Side-chain edits in a minibinder designed against GrpE

The target is the bacterial protein GrpE.

Target sequence: MTDQTPQDLPNTLPADAAAAADTQAPVADQALAAAELKVAELQDALLRAKAETENMRRRAAEDVLKAGKFGAEKFANAMVPVKDSLEAALADHSSDVATLRSGVELTLKQLQQAFSGAGIEETDPLGEKFDPHRHQAISQIEAPGEPNHVVQVLQKGYLLHERVLRPALVIVSRAAS

Starting binder sequence: SREEVLSIIADFLDSLDAAGDKYQKRRAKSDDDDDEREAFELYLKRLVDLTEEFKERTDKALS

The two are predicted to dock like this:
């Protein structure tokens, strides 16, 4: 190949081009070596960060699982007195209505405590702005005040922690015509 | 009346037992932890619904 000139200078060069290249070659080699070292360092840091993120995700999933199993056992234990109260009411043939009312009230209190202990939260959003994540609108009616607000709650909603178990069933406002 | 309240209590106990049985069957068929979590959440949702019905029926029967 008769055109095997170095690729760094396409124009004709003076006789001192080789000396200039030799003088700059050690500096360019050091800069390239430093850049390559920095790239390797950043690549290694990226791999470590990715591995740490994966380990954190794995640990978080394990923690959620443990909390879920512990919560199920806690709820089952909280339901024992509920069933005991109901069975006692059925077995007591001498109870009058006032005693039955007291037993029902106790049972409902125990149920509320069991649900609260499991992380269940009731939503009753009368007067709040409609939230499509937590509410399901059946219809709209003309009402005074701000549009897109809950004017009637037909059925309360429930959350488990922050996850929706059941949206509140609502009627929302629209602007009066 | 006393008879209405006792009937409501008996129905509620039966429904609680049925919901518990469904939960245990779903849990026994679960292949992984996400399936077990879903089974428990369905169970909780059912119990919330049953409790509201129980409250409404007893409120009416005791009023």
């Amino acid at each position: 190949m008769t055109d095997q000139t170095p690729q760094d200078l396409p124009n004709t060069l003076p006789a001192d081009a080789a000396a200039a290249a030799d003088t700059q070659a050690p500096v360019a080699d050091q800069a390239l070596a430093a850049a390559e070292l920095k790239v390797a360092e950043l690549q290694d840091a990226l791999l470590r960060a990715k591995a740490e993120t994966e380990n954190m995700r794995r640990r978080a999933a394990e923690d959620v699982l443990k909390a879920g199993k512990f919560g199920a056992e806690k709820f089952a234990n909280a339901m024992v007195p509920v069933k005991d109260s109901l069975e006692a009411a059925l077995a007591d043939h001498s109870s009058d209505v006032a005693t039955l009312r007291s037993g029902v009230e106790l049972t409902l209190k125990q149920l509320q405590q069991a649900f609260s202990g499991a992380g269940i939260e009731e939503t009753d959003p009368l007067g709040e702005k409609f939230d499509p994540h937590r509410h399901q609108a059946i219809s709209q009616i003309e009402a005074p005040g701000e549009p897109n607000h809950v004017v009637q709650v037909l059925q309360k909603g429930y959350l488990l922690h922050e996850r929706v178990l059941r949206p509140a069933l609502v009627i929302v406002s629209r602007a009066a015509s | 009346s006393r008879e209405e309240v006792l009937s409501i209590i008996a129905d509620f106990l039966d429904s609680l037992d049925a919901a518990g049985d469904k939960y245990q069957k779903r849990r026994a068929k679960s292949d992984d932890d996400d399936d077990e979590r879903e089974a428990f959440e369905l169970y909780l949702k059912r119990l919330v619904d049953l409790t509201e019905e129980f409250k409404e029926r007893t409120d009416k029967a005791l009023s």

All structures here are computed models, and the effects on binding are predictions that have not been tested by experiment.

Design 1. The predicted outcome of editing binder arginine 2 to lysine is no real change in binding relative to the template, the best design so far and at this point the starting sequence. Like the arginine, Lys2 hydrogen-bonds to the backbone of target His93 and Ser95 and rests against target Leu100. Either long, positively charged side chain appears able to serve this loop. The template keeps Arg2.

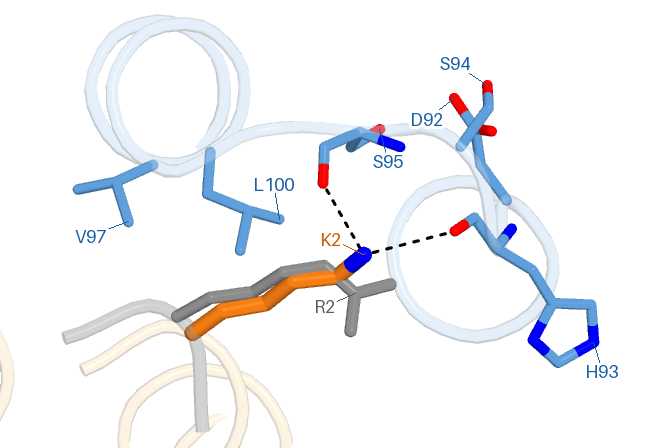
Binder arginine 2 to lysine, with the old side chain in gray, the new one in orange and target residues, including His93, Ser95 and Leu100, in blue. These views use one predicted model apiece and draw its polar contacts as dashes; some don't hold up in repeat predictions, and the text doesn't count them.

Design 2. If binder phenylalanine 12 is edited to isoleucine and phenylalanine 40 to leucine, predicted binding goes down sharply. In the template, Phe12 lies against target Leu86 and Leu111, and Phe40 against target Ala72 and Phe75. The edited binder cannot be placed reliably on the target. Smaller side chains may underfill these hydrophobic sites, but neither edit can be singled out, and both are dropped.

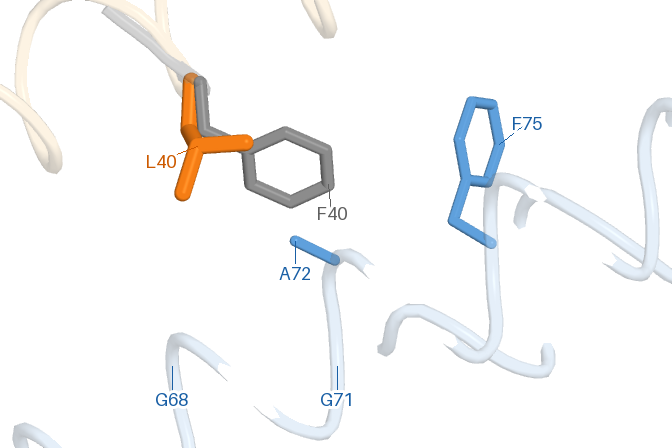
Binder phenylalanine 40 to leucine, overlaid on the template's pose near target Ala72 and Phe75.

Design 3. Modeled affinity following the binder edits leucine 6 to glutamine and phenylalanine 54 to glutamate decreases relative to the template. Gln6 exchanges a hydrophobic contact with target Leu100 for hydrogen bonds to the backbone of target Ala89 and Asp92. Glu54 only grazes target Val104 and Leu108, which the phenylalanine covered. The new hydrogen bonds probably do not repay the lost nonpolar packing, and neither edit is kept.

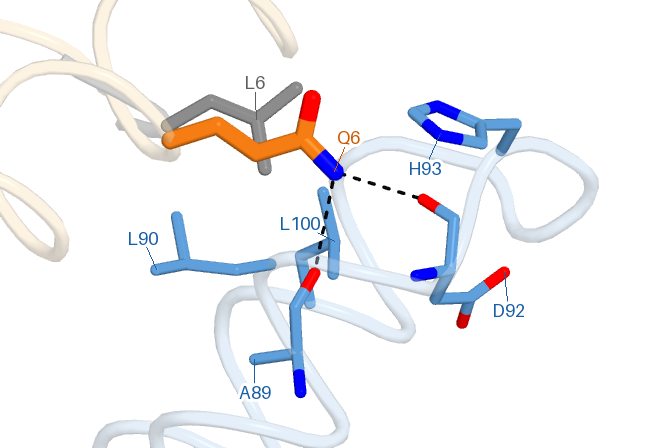
Binder leucine 6 to glutamine, shown with target Ala89, Asp92 and Leu100.

Design 4. Binder lysine 45 to glutamate with lysine 55 to valine: a much worse binder, by prediction. In the template, Lys45 only brushes target Leu165, while Lys55 lies along target Leu108. No dependable complex emerges after the edits. Valine is short and a poor helix former, and the pair also makes the binder more negative, so several causes are possible. Both lysines stay.

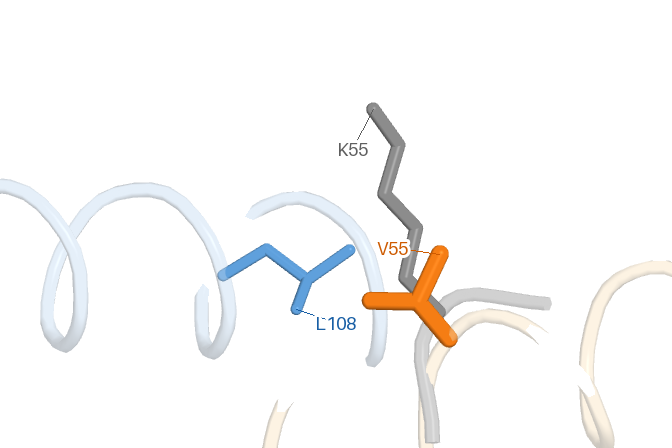
Binder lysine 55 to valine, beside target Leu108.

Design 5. Consider binder phenylalanine 54 to isoleucine, which is predicted to worsen binding greatly. The contact of Phe54 with target Val104 and Leu108 gives way to a model with no reliable binding arrangement. Because this edit is made alone, it shows that hydrophobicity is not enough here. The reach and flat face of the ring probably matter, and Phe54 is retained.

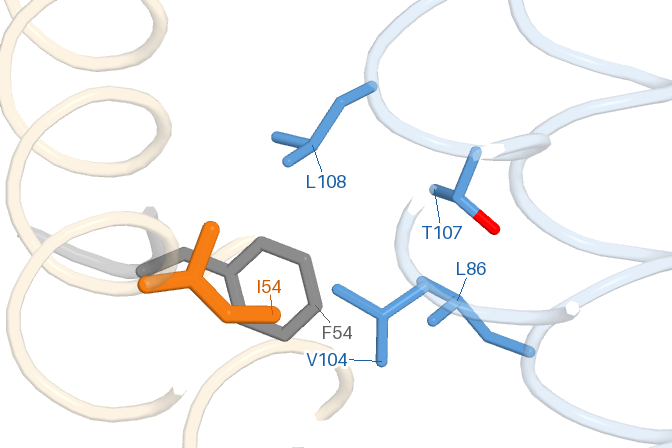
Binder phenylalanine 54 to isoleucine, among target Leu86, Val104, Thr107 and Leu108.

Design 6. The computed outcome of editing binder phenylalanine 12 to leucine and leucine 44 to tyrosine is a large loss of binding. Leu12 still meets target Leu86 but no longer reaches target Leu111. Tyr44 keeps the leucine's contacts with target Phe75, Ile120 and Leu160 and adds hydrogen bonds to the backbone of target Gly71 and Ala72. Nearby, binder Phe40 loses target Phe75 and binder Leu47 loses target Met79. The larger ring may disturb its neighbors, although the shorter residue 12 could equally be responsible. The template is unchanged.

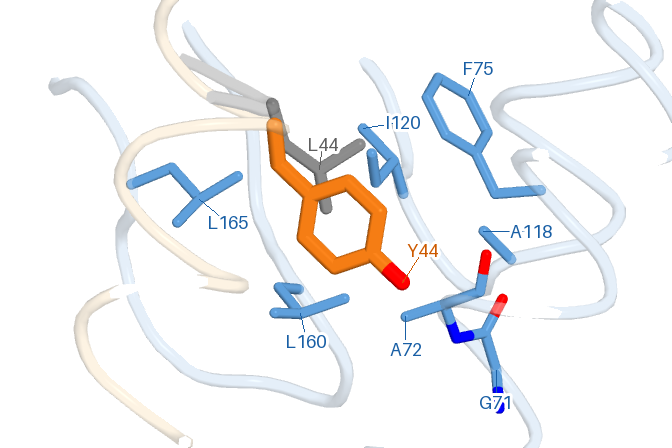
Binder leucine 44 to tyrosine, with target Gly71, Ala72, Phe75, Ile120 and Leu160.

Design 7. If binder threonine 58 is edited to aspartate, predicted binding stays about level. Thr58 sits against target Val104, whereas Asp58 makes only glancing contact with Val104 and with target Arg101. Binder Ile9 now reaches Val104, and other contacts shift in both directions. The threonine's packing seems to contribute little, but the aspartate offers no advantage and is not adopted.

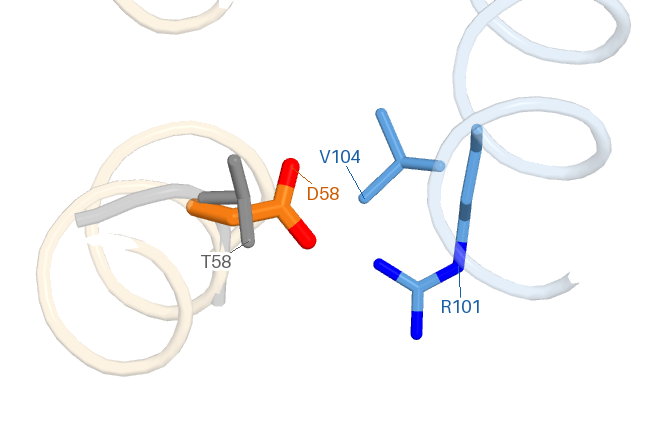
Binder threonine 58 to aspartate, near target Arg101 and Val104.

Design 8. With the template as reference, predicted affinity following the binder edits isoleucine 9 to glutamine and leucine 44 to phenylalanine decreases steeply. Ile9 had lain against target Leu86 and Leu90, and Leu44 among target Phe75, Ile120 and Leu160; the new complex is too uncertain to interpret. A polar amide among leucines and a bulky ring in the space that held Leu44 are both plausible causes. Neither edit is carried forward.

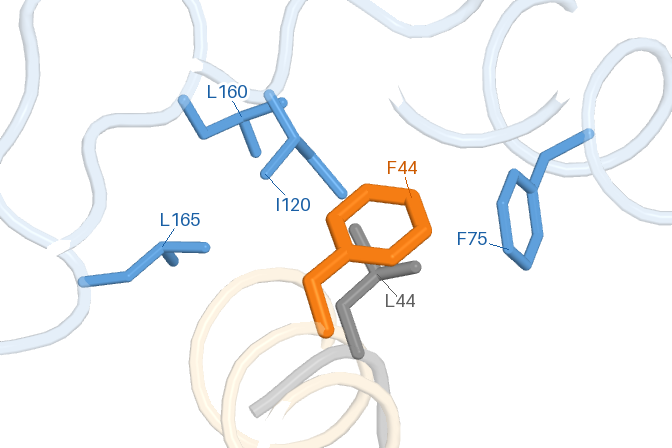
Binder leucine 44 to phenylalanine, among target Phe75, Ile120, Leu160 and Leu165.

Design 9. Binder phenylalanine 54 to lysine: a far worse binder in the model. As with isoleucine, no trustworthy placement on the target is found. Lysine brings a charge and a flexible chain to the nonpolar surface of target Val104 and Leu108. That two such different replacements both fare badly suggests a need for the ring itself, and Phe54 stays.

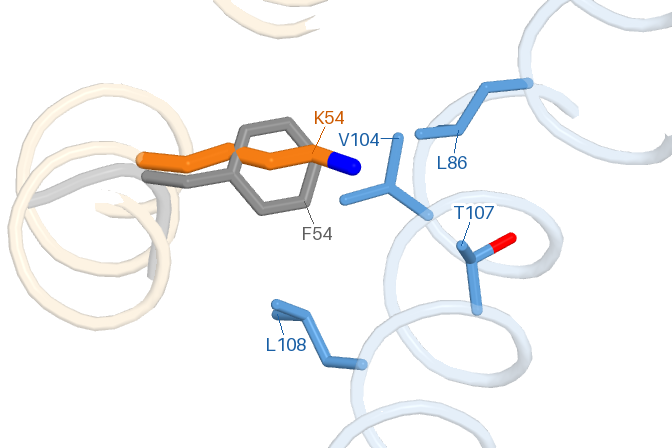
Binder phenylalanine 54 to lysine, shown with target Val104, Thr107 and Leu108.

Design 10. Consider binder leucine 62 to methionine, which is expected to leave binding much as it is. Met62 preserves the packing and the backbone hydrogen bond with target Arg101 and extends to target Val104. Meanwhile, binder Leu13 loses touch with target Glu87 and Leu90. Position 62, near the binder's C terminus, seems to have room for a more flexible side chain without profiting from it. The template keeps leucine.

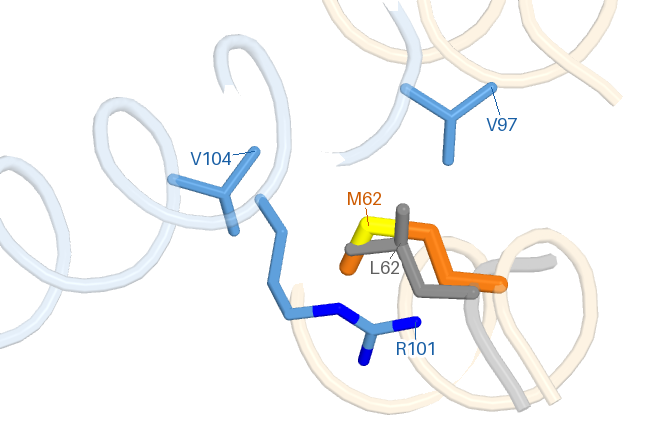
Binder leucine 62 to methionine, beside target Val97, Arg101 and Val104.

Design 11. The predicted outcome of editing binder phenylalanine 40 to proline is no appreciable change in binding. Pro40 touches target Gly68 and Lys69 in place of Ala72 and Phe75. Binder Tyr43 picks up target Ala72, and binder Arg37 no longer sits close to the like-charged target Arg163. These adjustments may offset the lost ring, although such tolerance is unusual for proline in a helix. Phe40 is evidently dispensable in this model, but it remains in the template.

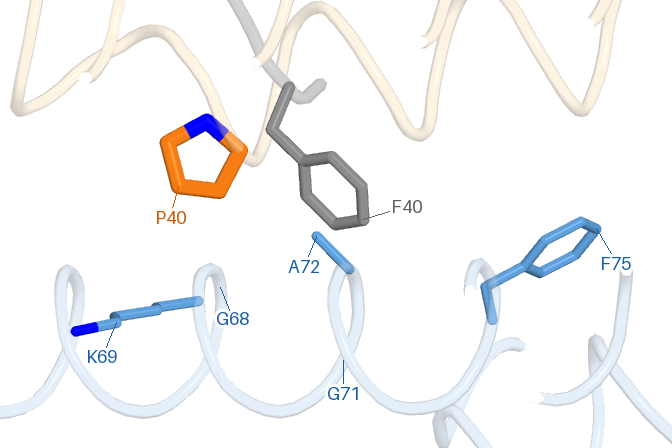
Binder phenylalanine 40 to proline, with target Gly68, Lys69, Ala72 and Phe75.

Design 12. If binder leucine 16 is edited to histidine, predicted binding goes up. His16 rests on target Met79 just as the leucine did, and the only other difference is that binder Leu47 loses its contact with Met79. The contacts therefore do not explain the gain. A flat, partly polar ring may suit a site between the methionine and the charged target Lys83, but this is conjecture. The design with His16 becomes the template.

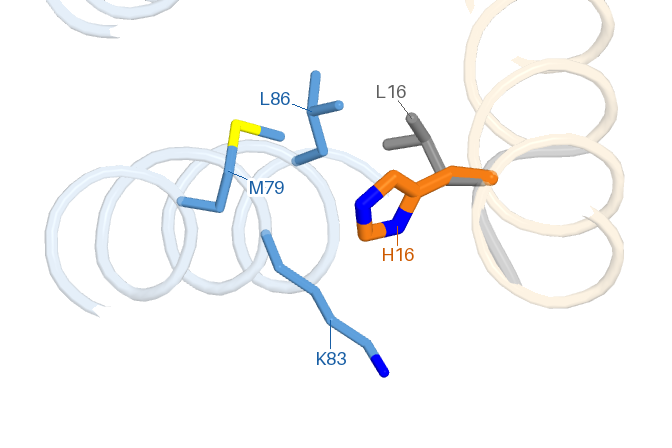
Binder leucine 16 to histidine, near target Met79, Lys83 and Leu86.

Design 13. Computed affinity following the binder edits leucine 44 to arginine and leucine 47 to methionine decreases greatly relative to the new template. Arg44 keeps target Phe75 and Leu160 but loses Ile120, and Met47 keeps target Phe75 but loses Phe115. Although binder Val48 now reaches target Ile120, the pair probably fits this hydrophobic patch less well, and it brings a positive charge near target Arg163. Their separate effects are unknown, and both leucines are retained.

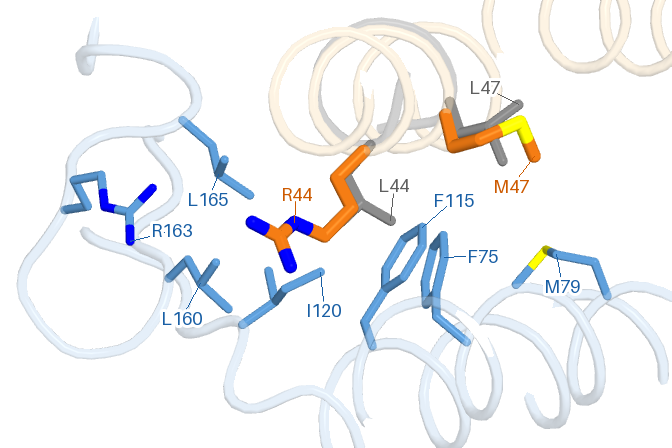
Binder leucine 44 to arginine and leucine 47 to methionine, with target Phe75, Phe115, Ile120, Leu160 and Arg163.

Design 14. Binder phenylalanine 40 to leucine with phenylalanine 54 to leucine: a much worse predicted binder. The rings that met target Ala72 and Phe75 and target Val104 and Leu108, respectively, are gone, and the model settles on no credible complex. Position 54 is the likelier cause, given its sensitivity in designs 5 and 9, though leucine is not tested alone at either site. Both edits are discarded.

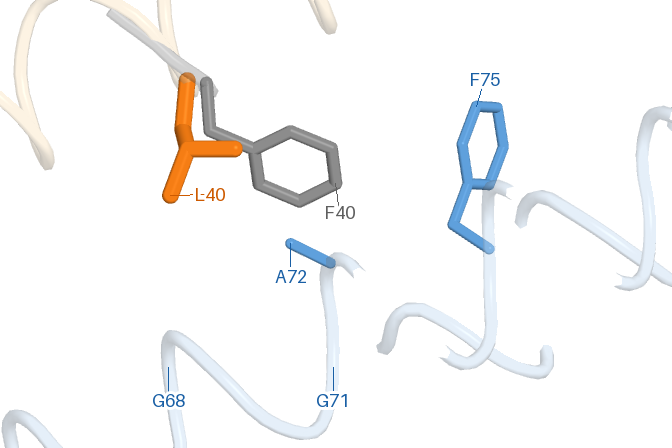
Binder phenylalanine 40 to leucine, superposed on the template's pose beside target Gly68, Gly71, Ala72 and Phe75.

Design 15. Consider binder leucine 6 to isoleucine with leucine 62 to threonine, which together are predicted to leave binding about the same. Ile6 preserves the contacts with target Leu90 and Leu100. Thr62 still lies against target Arg101 and hydrogen-bonds to it, and also touches target Val97, while binder Asp59 gains a salt bridge to Arg101. Position 6 stays hydrophobic and position 62 appears permissive, but the added contacts bring no clear benefit. The template stands.

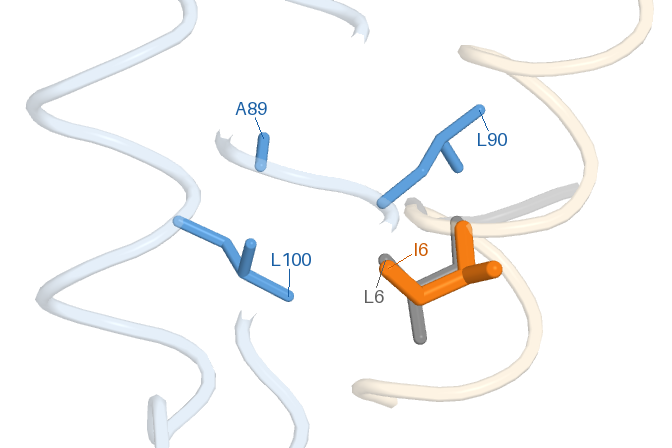
Binder leucine 6 to isoleucine, with target Ala89, Leu90 and Leu100.

Design 16. The modeled outcome of editing binder lysine 45 to valine and lysine 55 to methionine is a large loss of binding. Val45 sits more firmly against target Leu165 than the lysine did, and Met55 maintains the contact with target Leu108. Elsewhere, binder His16 gains target Lys83 and binder Leu13 loses target Leu90. These small shifts do not account for the loss. As in design 4, both lysines are removed, so their charge or their support of the binder's helix may matter. Both are kept.

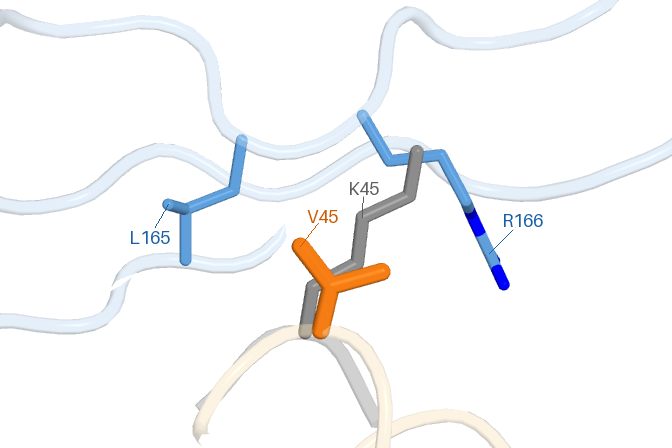
Binder lysine 45 to valine, near target Leu165 and Arg166.

Design 17. If binder arginine 2 is edited to lysine, now alongside His16, predicted binding again stays put. In this template Arg2 hydrogen-bonds to the backbone of target Asp92, His93 and Ser95. Lys2 gives up the bond to Asp92 but keeps the others, along with the contact with target Leu100. The arginine's extra bond seems to count for little, though Arg2 stays in the template.

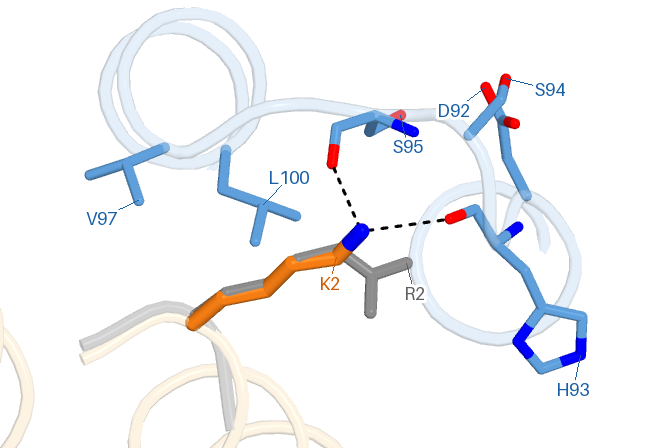
Binder arginine 2 to lysine, beside target Asp92, His93, Ser95 and Leu100.

Design 18. Predicted affinity following the edit of binder tyrosine 43 to phenylalanine is maintained at about the template's level. Both rings lie against target Phe75, and the tyrosine hydroxyl makes no hydrogen bond to the target. Removing it leaves the aromatic contact intact, which probably explains the lack of effect. Tyr43 is retained.

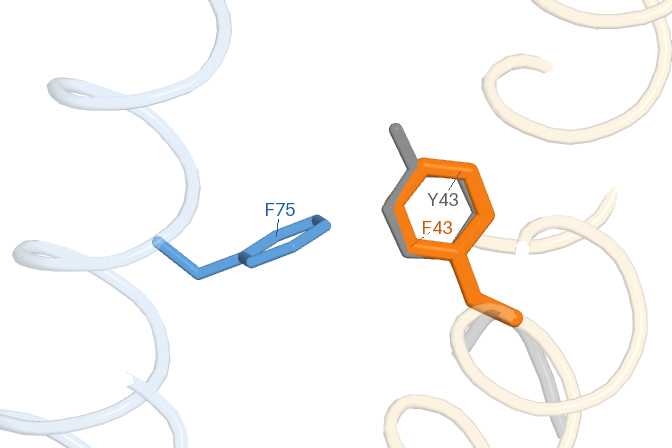
Binder tyrosine 43 to phenylalanine, next to target Phe75.

Design 19. Binder aspartate 33 to tyrosine with valine 48 to isoleucine: a better binder, by prediction. Tyr33 gives up the aspartate's salt bridge to target Lys69, keeps target Leu65 and adds target Val64. Ile48 holds the valine's contacts with target Phe115 and Tyr158 and also reaches target Ile120, while binder Glu52 loses its packing against Tyr158. Both edits extend hydrophobic contact, a likely source of the gain, but neither can be credited alone. Both enter the template.

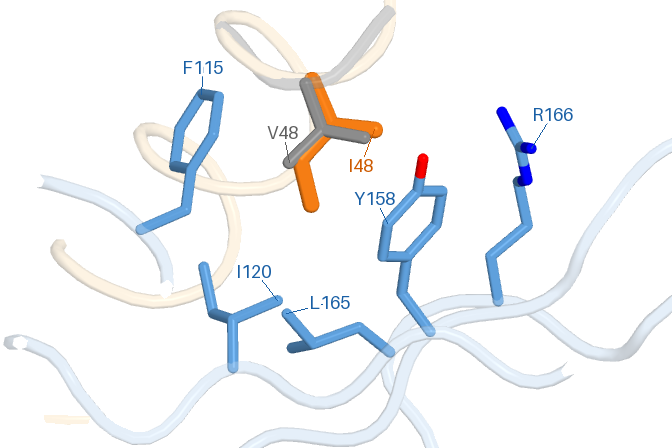
Binder valine 48 to isoleucine, among target Phe115, Ile120 and Tyr158.

Design 19 is the best overall. It differs from the starting sequence by His16, Tyr33 and Ile48, has a confidently modeled interface and is predicted to bind far better than the starting binder.

Final binder sequence: SREEVLSIIADFLDSHDAAGDKYQKRRAKSDDYDDEREAFELYLKRLIDLTEEFKERTDKALS

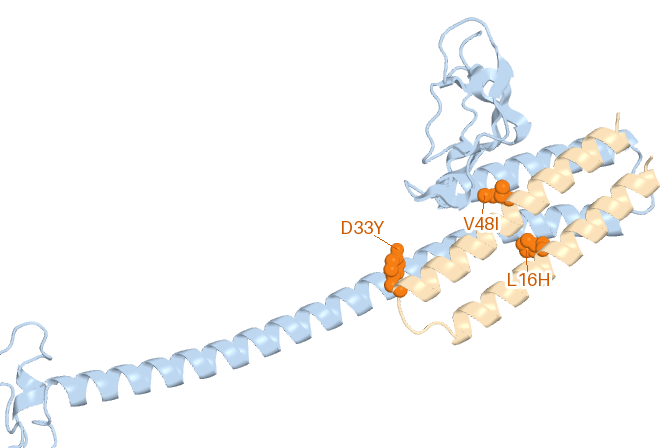
The final complex, with the target in pale blue, the binder in pale orange and side chains that differ from the start as orange spheres.

On this target, the predictions favor close hydrophobic packing from both binder helices. The clearest preference is for phenylalanine at binder position 54, against target Val104, Thr107 and Leu108. Binder Ile9 and Phe12 cover target Leu86, Leu90 and Leu111, while binder Leu44 and Leu47 cover target Phe75, Phe115, Ile120 and Leu160. These residues appear worth preserving, although they are replaced only in paired edits. The models also favor histidine at binder position 16, beside target Met79, and the combination of Tyr33 against target Val64 and Leu65 with Ile48 reaching target Ile120.

Polar contacts border this core. Binder position 2 accepts arginine or lysine for bonding to the target loop around His93. Binder Asp17, Glu41, Asp49 and Glu52 pair with target Lys83, Arg163 and Arg166, though their contribution is untested. Binder positions 43, 58 and 62 tolerate the replacements tried, and position 40 tolerates proline.

The predictions argue against aliphatic or charged residues at binder position 54 and against removing Lys45 and Lys55 together. Less directly, they disfavor a smaller side chain at position 12, a polar one at position 9, and an aromatic or charged one at position 44. Added hydrogen bonds do not rescue the designs that lose hydrophobic packing.